A binder for this site on AbrB, a transition state regulatory protein from Bacillus subtilis, faced a problem of mixed chemistry. A short helix and its neighbouring loops carried acidic, basic and hydrophobic side chains close together, so a charge that suited one residue could repel the next.

The target sequence was: MFMKSTGIVRKVDELGRVVIPIELRRTLGIAEKDALEIYVDDEKIILKKYKPNMTCQVTGEVSDDNLKLAGGKLVLSKEGAEQIISEIQNQLQNLK

The starting antibody Fv was: VH: QVQLQESGPGLVKPSQTLSLTCSFSGFSLSEKFTDIGWIRQPSGKGLEWLAYISYNDYKDYNPSLKSRLTISKDTSKNQVSLKITSVTAADTAVYFCARMGLAGFAYWGQGTLVTVSS VL: DIQMTQSTSSLSASVGDRVTITCRASQRIDDEVAWYQQKPGKAVKLLIYYADKLHSGVPSRFSGSGSGTDYTLTISSLQQEDFATYFCQQELTEVMTFGQGTKLEIK

The two are predicted to dock like this:
Amino acid sequence: MFMKSTGIVRKVDELGRVVIPIELRRTLGIAEKDALEIYVDDEKIILKKYKPNMTCQVTGEVSDDNLKLAGGKLVLSKEGAEQIISEIQNQLQNLK
Amino acid sequence: QVQLQESGPGLVKPSQTLSLTCSFSGFSLSEKFTDIGWIRQPSGKGLEWLAYISYNDYKDYNPSLKSRLTISKDTSKNQVSLKITSVTAADTAVYFCARMGLAGFAYWGQGTLVTVSS
Amino acid sequence: DIQMTQSTSSLSASVGDRVTITCRASQRIDDEVAWYQQKPGKAVKLLIYYADKLHSGVPSRFSGSGSGTDYTLTISSLQQEDFATYFCQQELTEVMTFGQGTKLEIK
């Protein structure tokens, strides 16, 4: 993962808020009232646009790369899909 | 040297479409974090932000004017265009394009006057 | 939308004076404010961003301060080339808005 310094510094206020600079919000397509998913990586807080319709129903992973199946009723990450394929195969072998 | 220059028709009749072009040098629209905005200023009045286009084609418009505005870019020509439909005398202003960086609108063109008159 | 109000539309001052121009936001903007200088027939210049950061190439006699809703631009010793119109602008919300301007004139 490659991170690029912007040189931008912002302060946390007394309510625990920090402003995401407007140019970053526009560049990343983050509109007012959009939800952000919060990740922690060591000392870093990572904010990503939240896309609830792209949550893997097996692993919980949120990604634009997840598979949408069954008309969008089933959303799986690669890892989740591999797990489900294995489980389906196992159950099919046990049917009589 | 980063430089921006606006080009426009000078005079436009009411109800027509106003087309503006921002040409620039010293940077490329293909560069990351190269964002262009349009701002206008009616005579003797303040500045009004109109539209914004990011290097990755994210677009935003002043909601009061959104139905009449279209911003686009042509990376091969190093140009950004703004169209305003159905113009009236209220659209008479000096129009600026400006590059927005991580520290605000750091580079502006000199502006181009557009008069809407029958 | 956040309104930016510059209560003084015009100021008269002499070369060498200390000049302060004020800007008030209609709601808290937490230092997301920039200051610009405009002269007729010339490109607008960015002076200050994030309330108190001096843009590259801007003379050190310009400074910014303030917090919350109230912000100021200060010119510590006015020079002849500083007679211009000065605008504040909030950069917090998607609808970016400018103050109406303060024209600085020779006394």

All structures and binding effects described here were predicted, and none was measured. Numbering runs sequentially along each chain; binder residues are marked VH or VL, and unmarked residues belong to AbrB. Each variant was built on and compared with the best design so far, called the reference.

## Variant 1: VH 100

The mutation was M to A at position 100 of VH, in CDR-H3. The starting design had no reliable placement on AbrB, so the methionine's contacts were unknown. Predicted binding after the mutation was essentially unchanged. The variant could not be placed reliably either, and the starting design remained the reference.

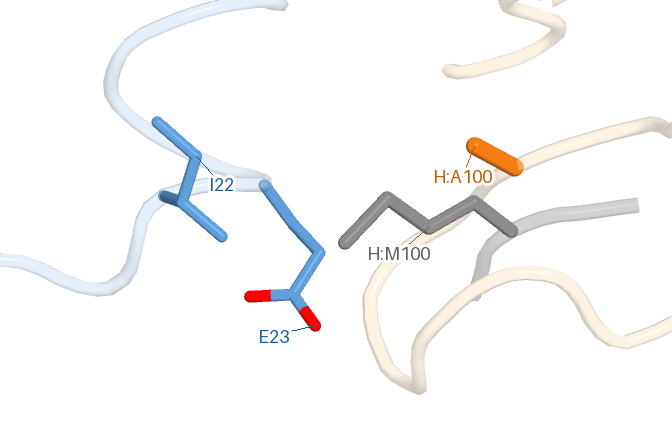
M to A at VH position 100 is shown with I22 and E23, the old side chain in gray, the new in orange and target residues in blue. These views use one predicted model apiece and draw its polar contacts as dashes; some don't hold up in repeat predictions, and the text doesn't count them.

## Variant 2: VH 32 and VL 94

K to E at position 32 of VH (CDR-H1) was paired with E to D at position 94 of VL (CDR-L3). Neither old residue had known contacts. The model indicated a slightly stronger interface, and this variant became the reference.

A defined complex now emerged. VH E32 formed a salt bridge with K4. VL D94 formed one with R25 and made backbone hydrogen bonds to R26 and target E32, despite lying near the latter's negative charge. Pairing acids with basic residues probably helped, although neither mutation was tested alone.

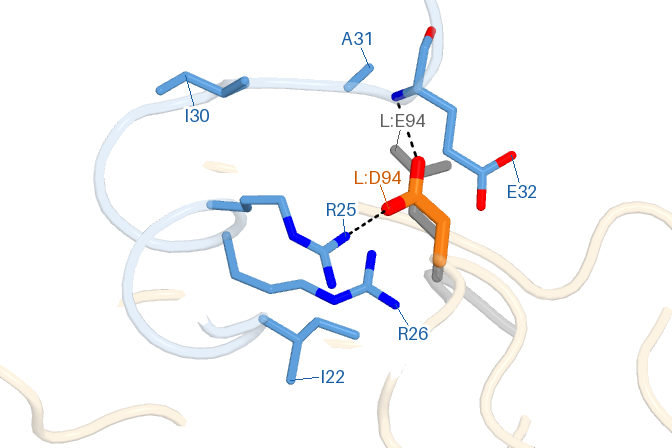
E to D at VL position 94 is shown with target R25, R26 and E32.

## Variant 3: VH 52 and 102, VL 91 and 94

VH received Y to E at position 52 and L to N at position 102, while VL received E to K at position 91 and D to G at position 94. VH Y52 had rested against R26, and VH L102 against T6 and I8; VL E91 had lain near the like-charged E23, and VL D94 had paired with R25. Against the reference, the variant ranked about equally for predicted binding and was not kept. Its placement was uncertain, so contacts could not explain the tie.

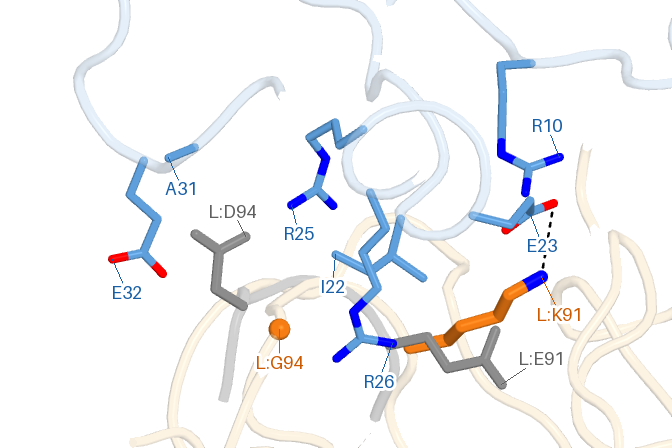
D to G at VL position 94 and E to K at VL position 91 are shown with target E23, R25 and E32.

## Variant 4: VL 96

M to L at position 96 of VL altered a CDR-L3 residue lying against I22. With this mutation, recognition was expected to continue much as before, and the reference stood. Leucine also reached I22, suggesting that either hydrophobic side chain could serve.

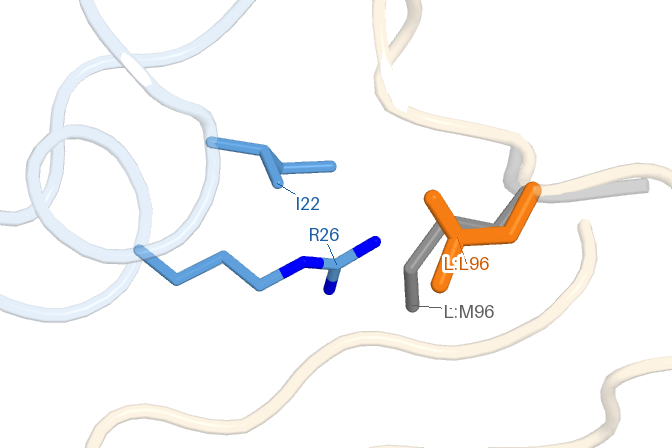
M to L at VL position 96 is shown with I22 and R26.

## Variant 5: VH 54

S to D at position 54 of VH, in CDR-H2, replaced a serine that only grazed R26 and T27. Predicted affinity was reduced, and serine stayed. No dependable complex emerged. Although aspartate might attract R26, the cost of stripping water from its charge may have outweighed any such benefit.

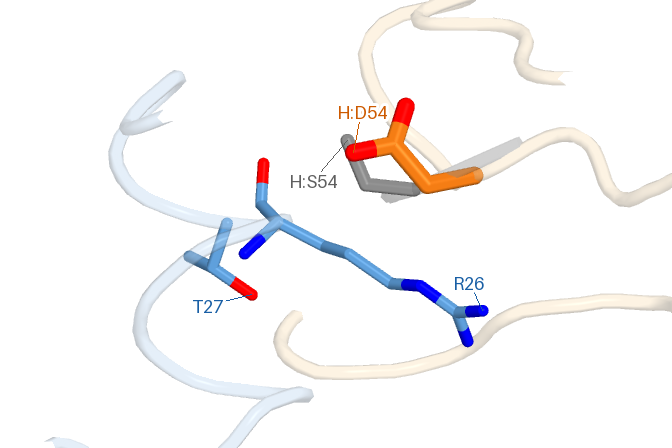
S to D at VH position 54 is shown with R26 and T27.

## Variant 6: VH 55, VL 50, 93 and 96

Y to T at position 55 of VH accompanied three VL mutations: Y to E at position 50, T to V at position 93 and M to D at position 96. VH Y55 had contacted T27, VL Y50 had met R10, and VL M96 had met I22, while VL T93 had brushed I22, R25 and target E32. The computed consequence was that binding roughly held. The binding geometry became uncertain, leaving the result unexplained, and the mutations were dropped.

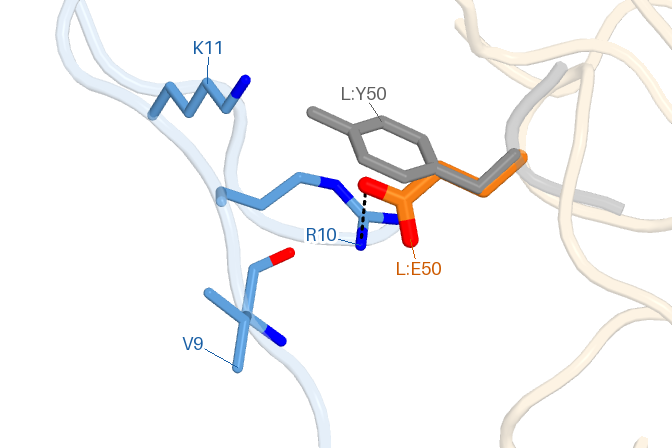
Y to E at VL position 50 is shown with V9, R10 and K11.

## Variant 7: VH 54

S to T at position 54 of VH added a methyl group to the serine beside R26 and T27. Predicted binding afterwards was about the same, and the reference stood. Threonine pressed against R26, but VH W49 lost its contact with that arginine and VH D60 its salt bridge, so gains and losses may have cancelled.

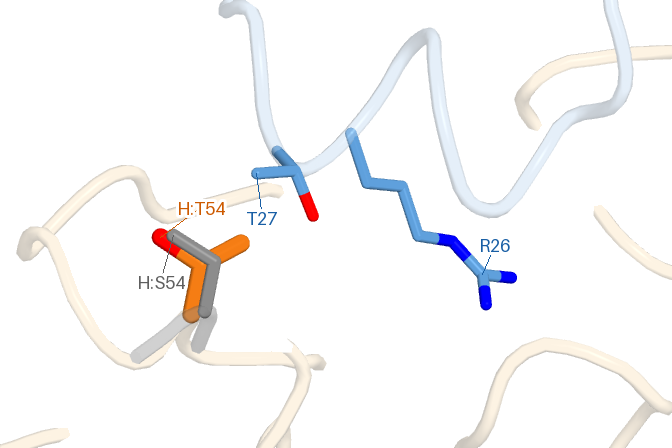
S to T at VH position 54 is shown with R26 and T27.

## Variant 8: VH 58

Y to G at position 58 of VH removed a CDR-H2 ring that had lain against G29. The model left the strength of the interface about the same, and glycine was not adopted. The ring perhaps contributed little, although the variant could not be positioned with confidence.

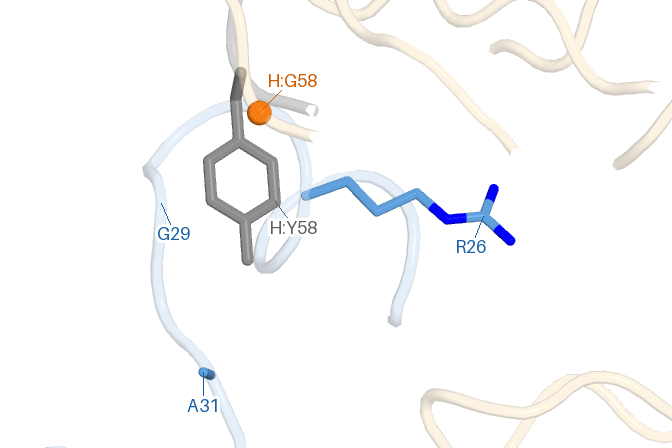
Y to G at VH position 58 is shown with R26, G29 and A31.

## Variant 9: VH 32 and 102, VL 30

E to L at position 32 and L to A at position 102 of VH joined D to Y at position 30 of VL. VH E32 had paired with K4, VH L102 had touched T6 and I8, and VL D30 had sat near the acidic D13. The variant ranked level with the reference for predicted binding and was set aside. Relief of repulsion might have offset lost contacts, but no reliable structure supported this reading.

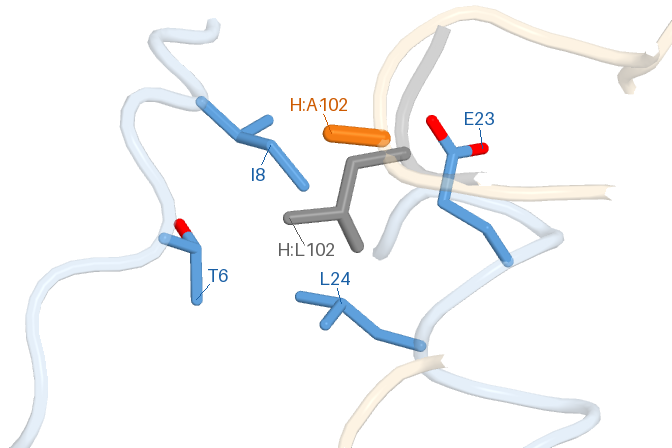
L to A at VH position 102 is shown with T6, I8, E23 and L24.

## Variant 10: VH 55

Y to H at position 55 of VH exchanged the CDR-H2 ring resting on T27 for a smaller one. Recognition was expected to improve slightly, and the variant became the reference. Histidine still touched T27, and VL M96 gained contact with R26, but VH D60 lost its salt bridge to R26 and VH L102 its contact with I8. These shifts did not clearly explain the gain.

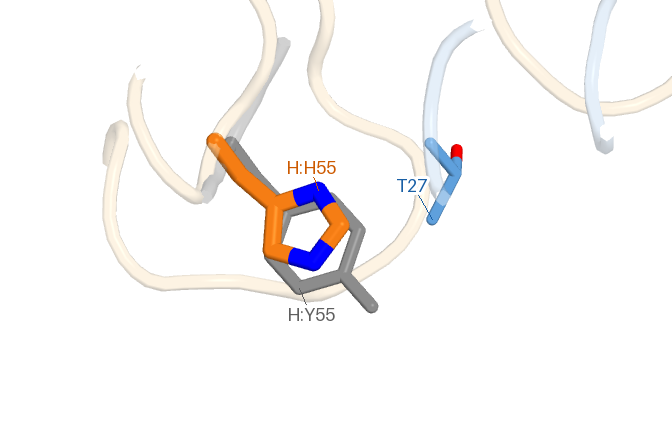
Y to H at VH position 55 is shown with T27.

## Variant 11: VL 30, 31 and 96

VL received D to R at position 30 and D to E at position 31, both in CDR-L1, and M to T at position 96. VL D30 had faced the like-charged D13, VL D31 had no consistent partner, and VL M96 had touched I22 and R26. Predicted affinity improved, and all three mutations were carried forward.

VL R30 formed a salt bridge with D13, taking over from VL R28, and lay against V19, though near the positive R17. VL E31 made no lasting contact, and VL T96 only skimmed R26. Elsewhere, VH D35 gained a hydrogen bond to the T27 backbone. Ending the repulsion with D13 plausibly contributed, but this was not isolated, and variant 9 had removed the same aspartate without net gain.

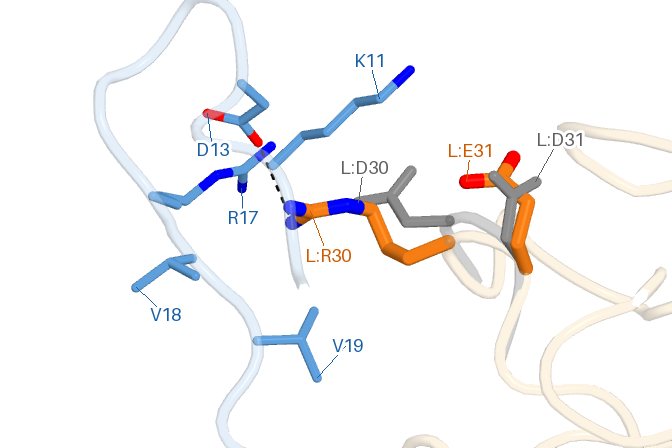
D to R at VL position 30 and D to E at VL position 31 are shown with D13, R17 and V19.

## Variant 12: VH 58

Y to N at position 58 of VH replaced the ring on G29 with a small amide. As a result, modelled binding held about steady, and the reference was retained. VH N58 and VH N56 both gained hydrogen bonds to the T27 backbone, while VH D35 and VH H55 lost theirs to that residue, suggesting an even exchange.

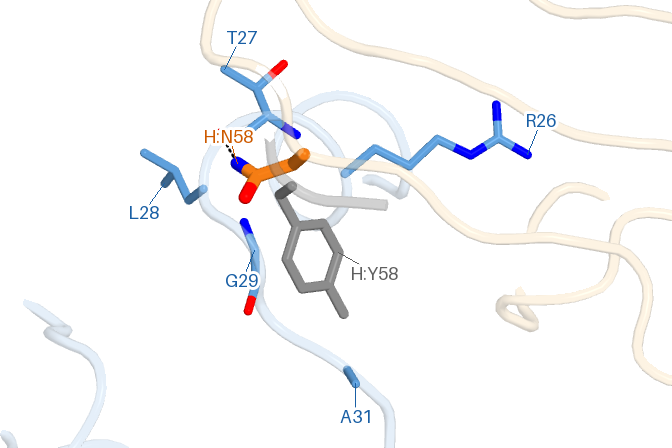
Y to N at VH position 58 is shown with R26, T27 and G29.

## Variant 13: VH 100, VL 94 and 96

M to L at position 100 of VH came with D to E at position 94 and T to M at position 96 of VL. VH M100 had leaned on R26, which VL T96 grazed, and VL D94 had engaged R25, R26 and target E32. Predicted binding was greatly reduced, and the variant was discarded.

No trustworthy placement remained. Because earlier references had accommodated VL M96, suspicion fell on the branched leucine or on the longer glutamate, which might have fitted poorly beside target E32. Their effects could not be separated.

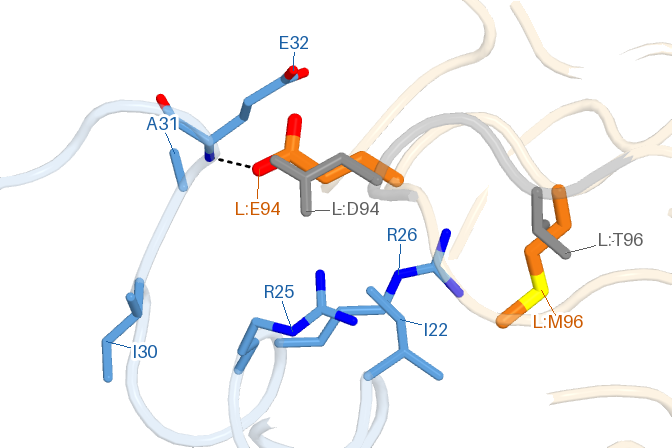
D to E at VL position 94 and T to M at VL position 96 are shown with target I22, R25, R26 and E32.

## Variant 14: VH 35 and VL 30

D to S at position 35 of VH was combined with R to L at position 30 of VL. The aspartate had hydrogen-bonded to T27, and the arginine had contacted D13 and V19. The model indicated an interface of similar strength, and the reference stood. VH S35 scarcely reached T27, while VL L30 kept the V19 contact without a salt bridge. Packing and the absence of an acid may therefore have mattered more at VL position 30 than positive charge.

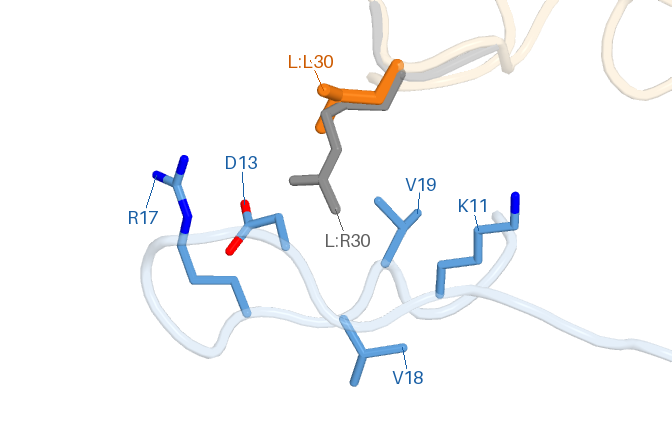
R to L at VL position 30 is shown with D13, R17 and V19.

## Variant 15: VH 35, 103 and 104, VL 92

VH received D to Y at position 35, A to H at position 103 and G to Y at position 104, and VL received L to D at position 92. VH D35 had bonded to T27, VH A103 had brushed E23, and the VH G104 backbone had hydrogen-bonded to E23. VL L92 had covered V19 and made a backbone hydrogen bond to R25.

The variant ranked far below the reference for predicted binding and was rejected. Its geometry was unresolved, but the bulky rings may have crowded the helix, or the new acid may have suited the hydrophobic V19 poorly.

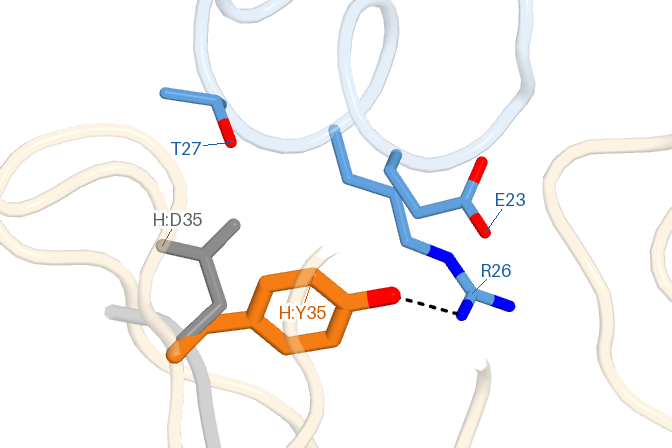
D to Y at VH position 35 is shown with E23, R26 and T27.

## Variant 16: VH 30, 54 and 58, VL 33

The VH mutations were S to T at position 30, S to T at position 54 and Y to N at position 58, alongside V to L at position 33 of VL. VH S54 had touched T27 and VH Y58 had touched G29; the other two had no regular target contact. Recognition was expected to improve, and the variant became the reference.

VH T54 settled against R26, and VH N58 hydrogen-bonded to the backbone of R26 and T27. VH N56 also bonded to the T27 backbone and VH L102 reached E23, while VH D35 and VH H55 lost their bonds to T27. VH T54 and VH N58 had each been neutral alone, so they may have cooperated, or VH T30 and VL L33, still without steady contacts, may have helped indirectly.

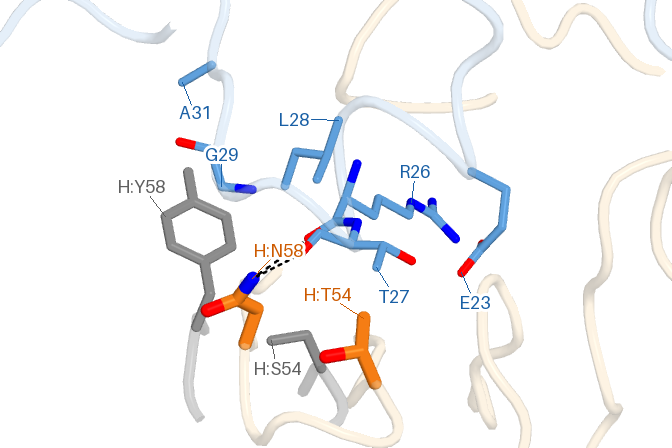
Y to N at VH position 58 and S to T at VH position 54 are shown with R26, T27 and G29.

## Variant 17: VH 105

F to L at position 105 of VH changed a CDR-H3 residue with no persistent target contact. Predicted affinity improved slightly, and the mutation was kept. Leucine made no such contact either, so any effect was presumably indirect, perhaps through the shape of the loop.

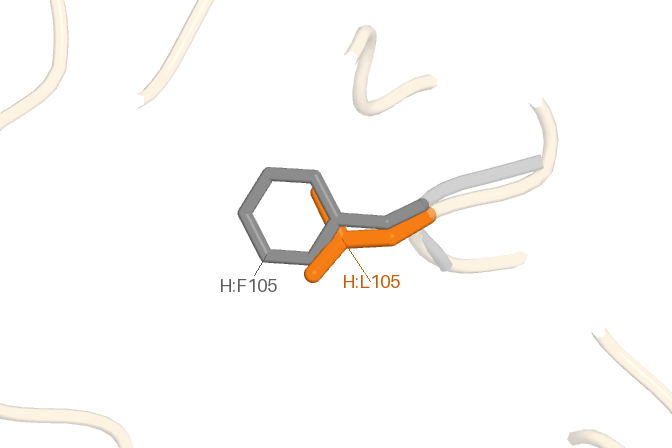
F to L at VH position 105 is shown, with no target residue near enough to draw.

## The resulting interface

Variant 17 was the best design overall, combining the mutations of variants 2, 10, 11, 16 and 17. It ranked far above the start for predicted binding, although its interface was modelled with only moderate confidence.

Its sequence was: VH: QVQLQESGPGLVKPSQTLSLTCSFSGFSLTEEFTDIGWIRQPSGKGLEWLAYITHNDNKDYNPSLKSRLTISKDTSKNQVSLKITSVTAADTAVYFCARMGLAGLAYWGQGTLVTVSS VL: DIQMTQSTSSLSASVGDRVTITCRASQRIREELAWYQQKPGKAVKLLIYYADKLHSGVPSRFSGSGSGTDYTLTISSLQQEDFATYFCQQELTDVTTFGQGTKLEIK

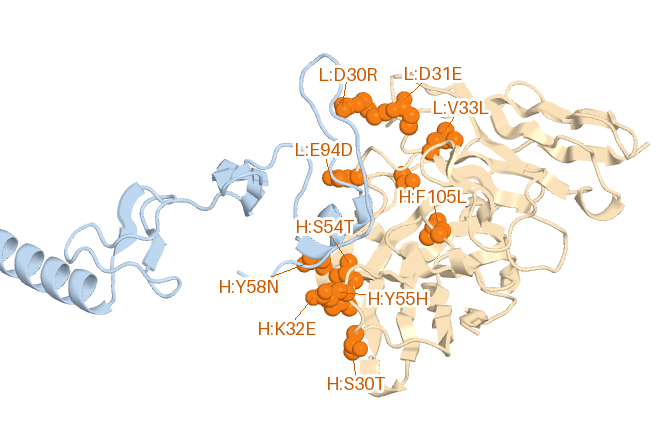
The whole final complex is shown with the target in pale blue, the binder in pale orange and side chains that differ from the start as orange spheres.

The predictions favored acids facing the target's basic residues: VH E32 at K4, VH D35 at R26, VL E32 at R10 and the short VL D94 at R25. Nonpolar and aromatic side chains supplied the packing, with VH F33 on L24 and T27, VH Y52 on R26, VH M100 on I22, VH L102 on T6, I8 and L24, VL Y50 on R10 and VL L92 on V19. VL position 30 accommodated arginine or leucine against V19, and small neutral polar residues at VH positions 54, 56 and 58 suited R26 and the adjoining backbone. Most of these preferences rested on modelled contacts or grouped mutations.

The predictions argued against aspartate at VH position 54. Less certainly, they disfavored an acid facing D13 or V19, bulky rings at VH positions 35, 103 and 104, and glutamate at VL position 94 combined with leucine at VH position 100 and methionine at VL position 96.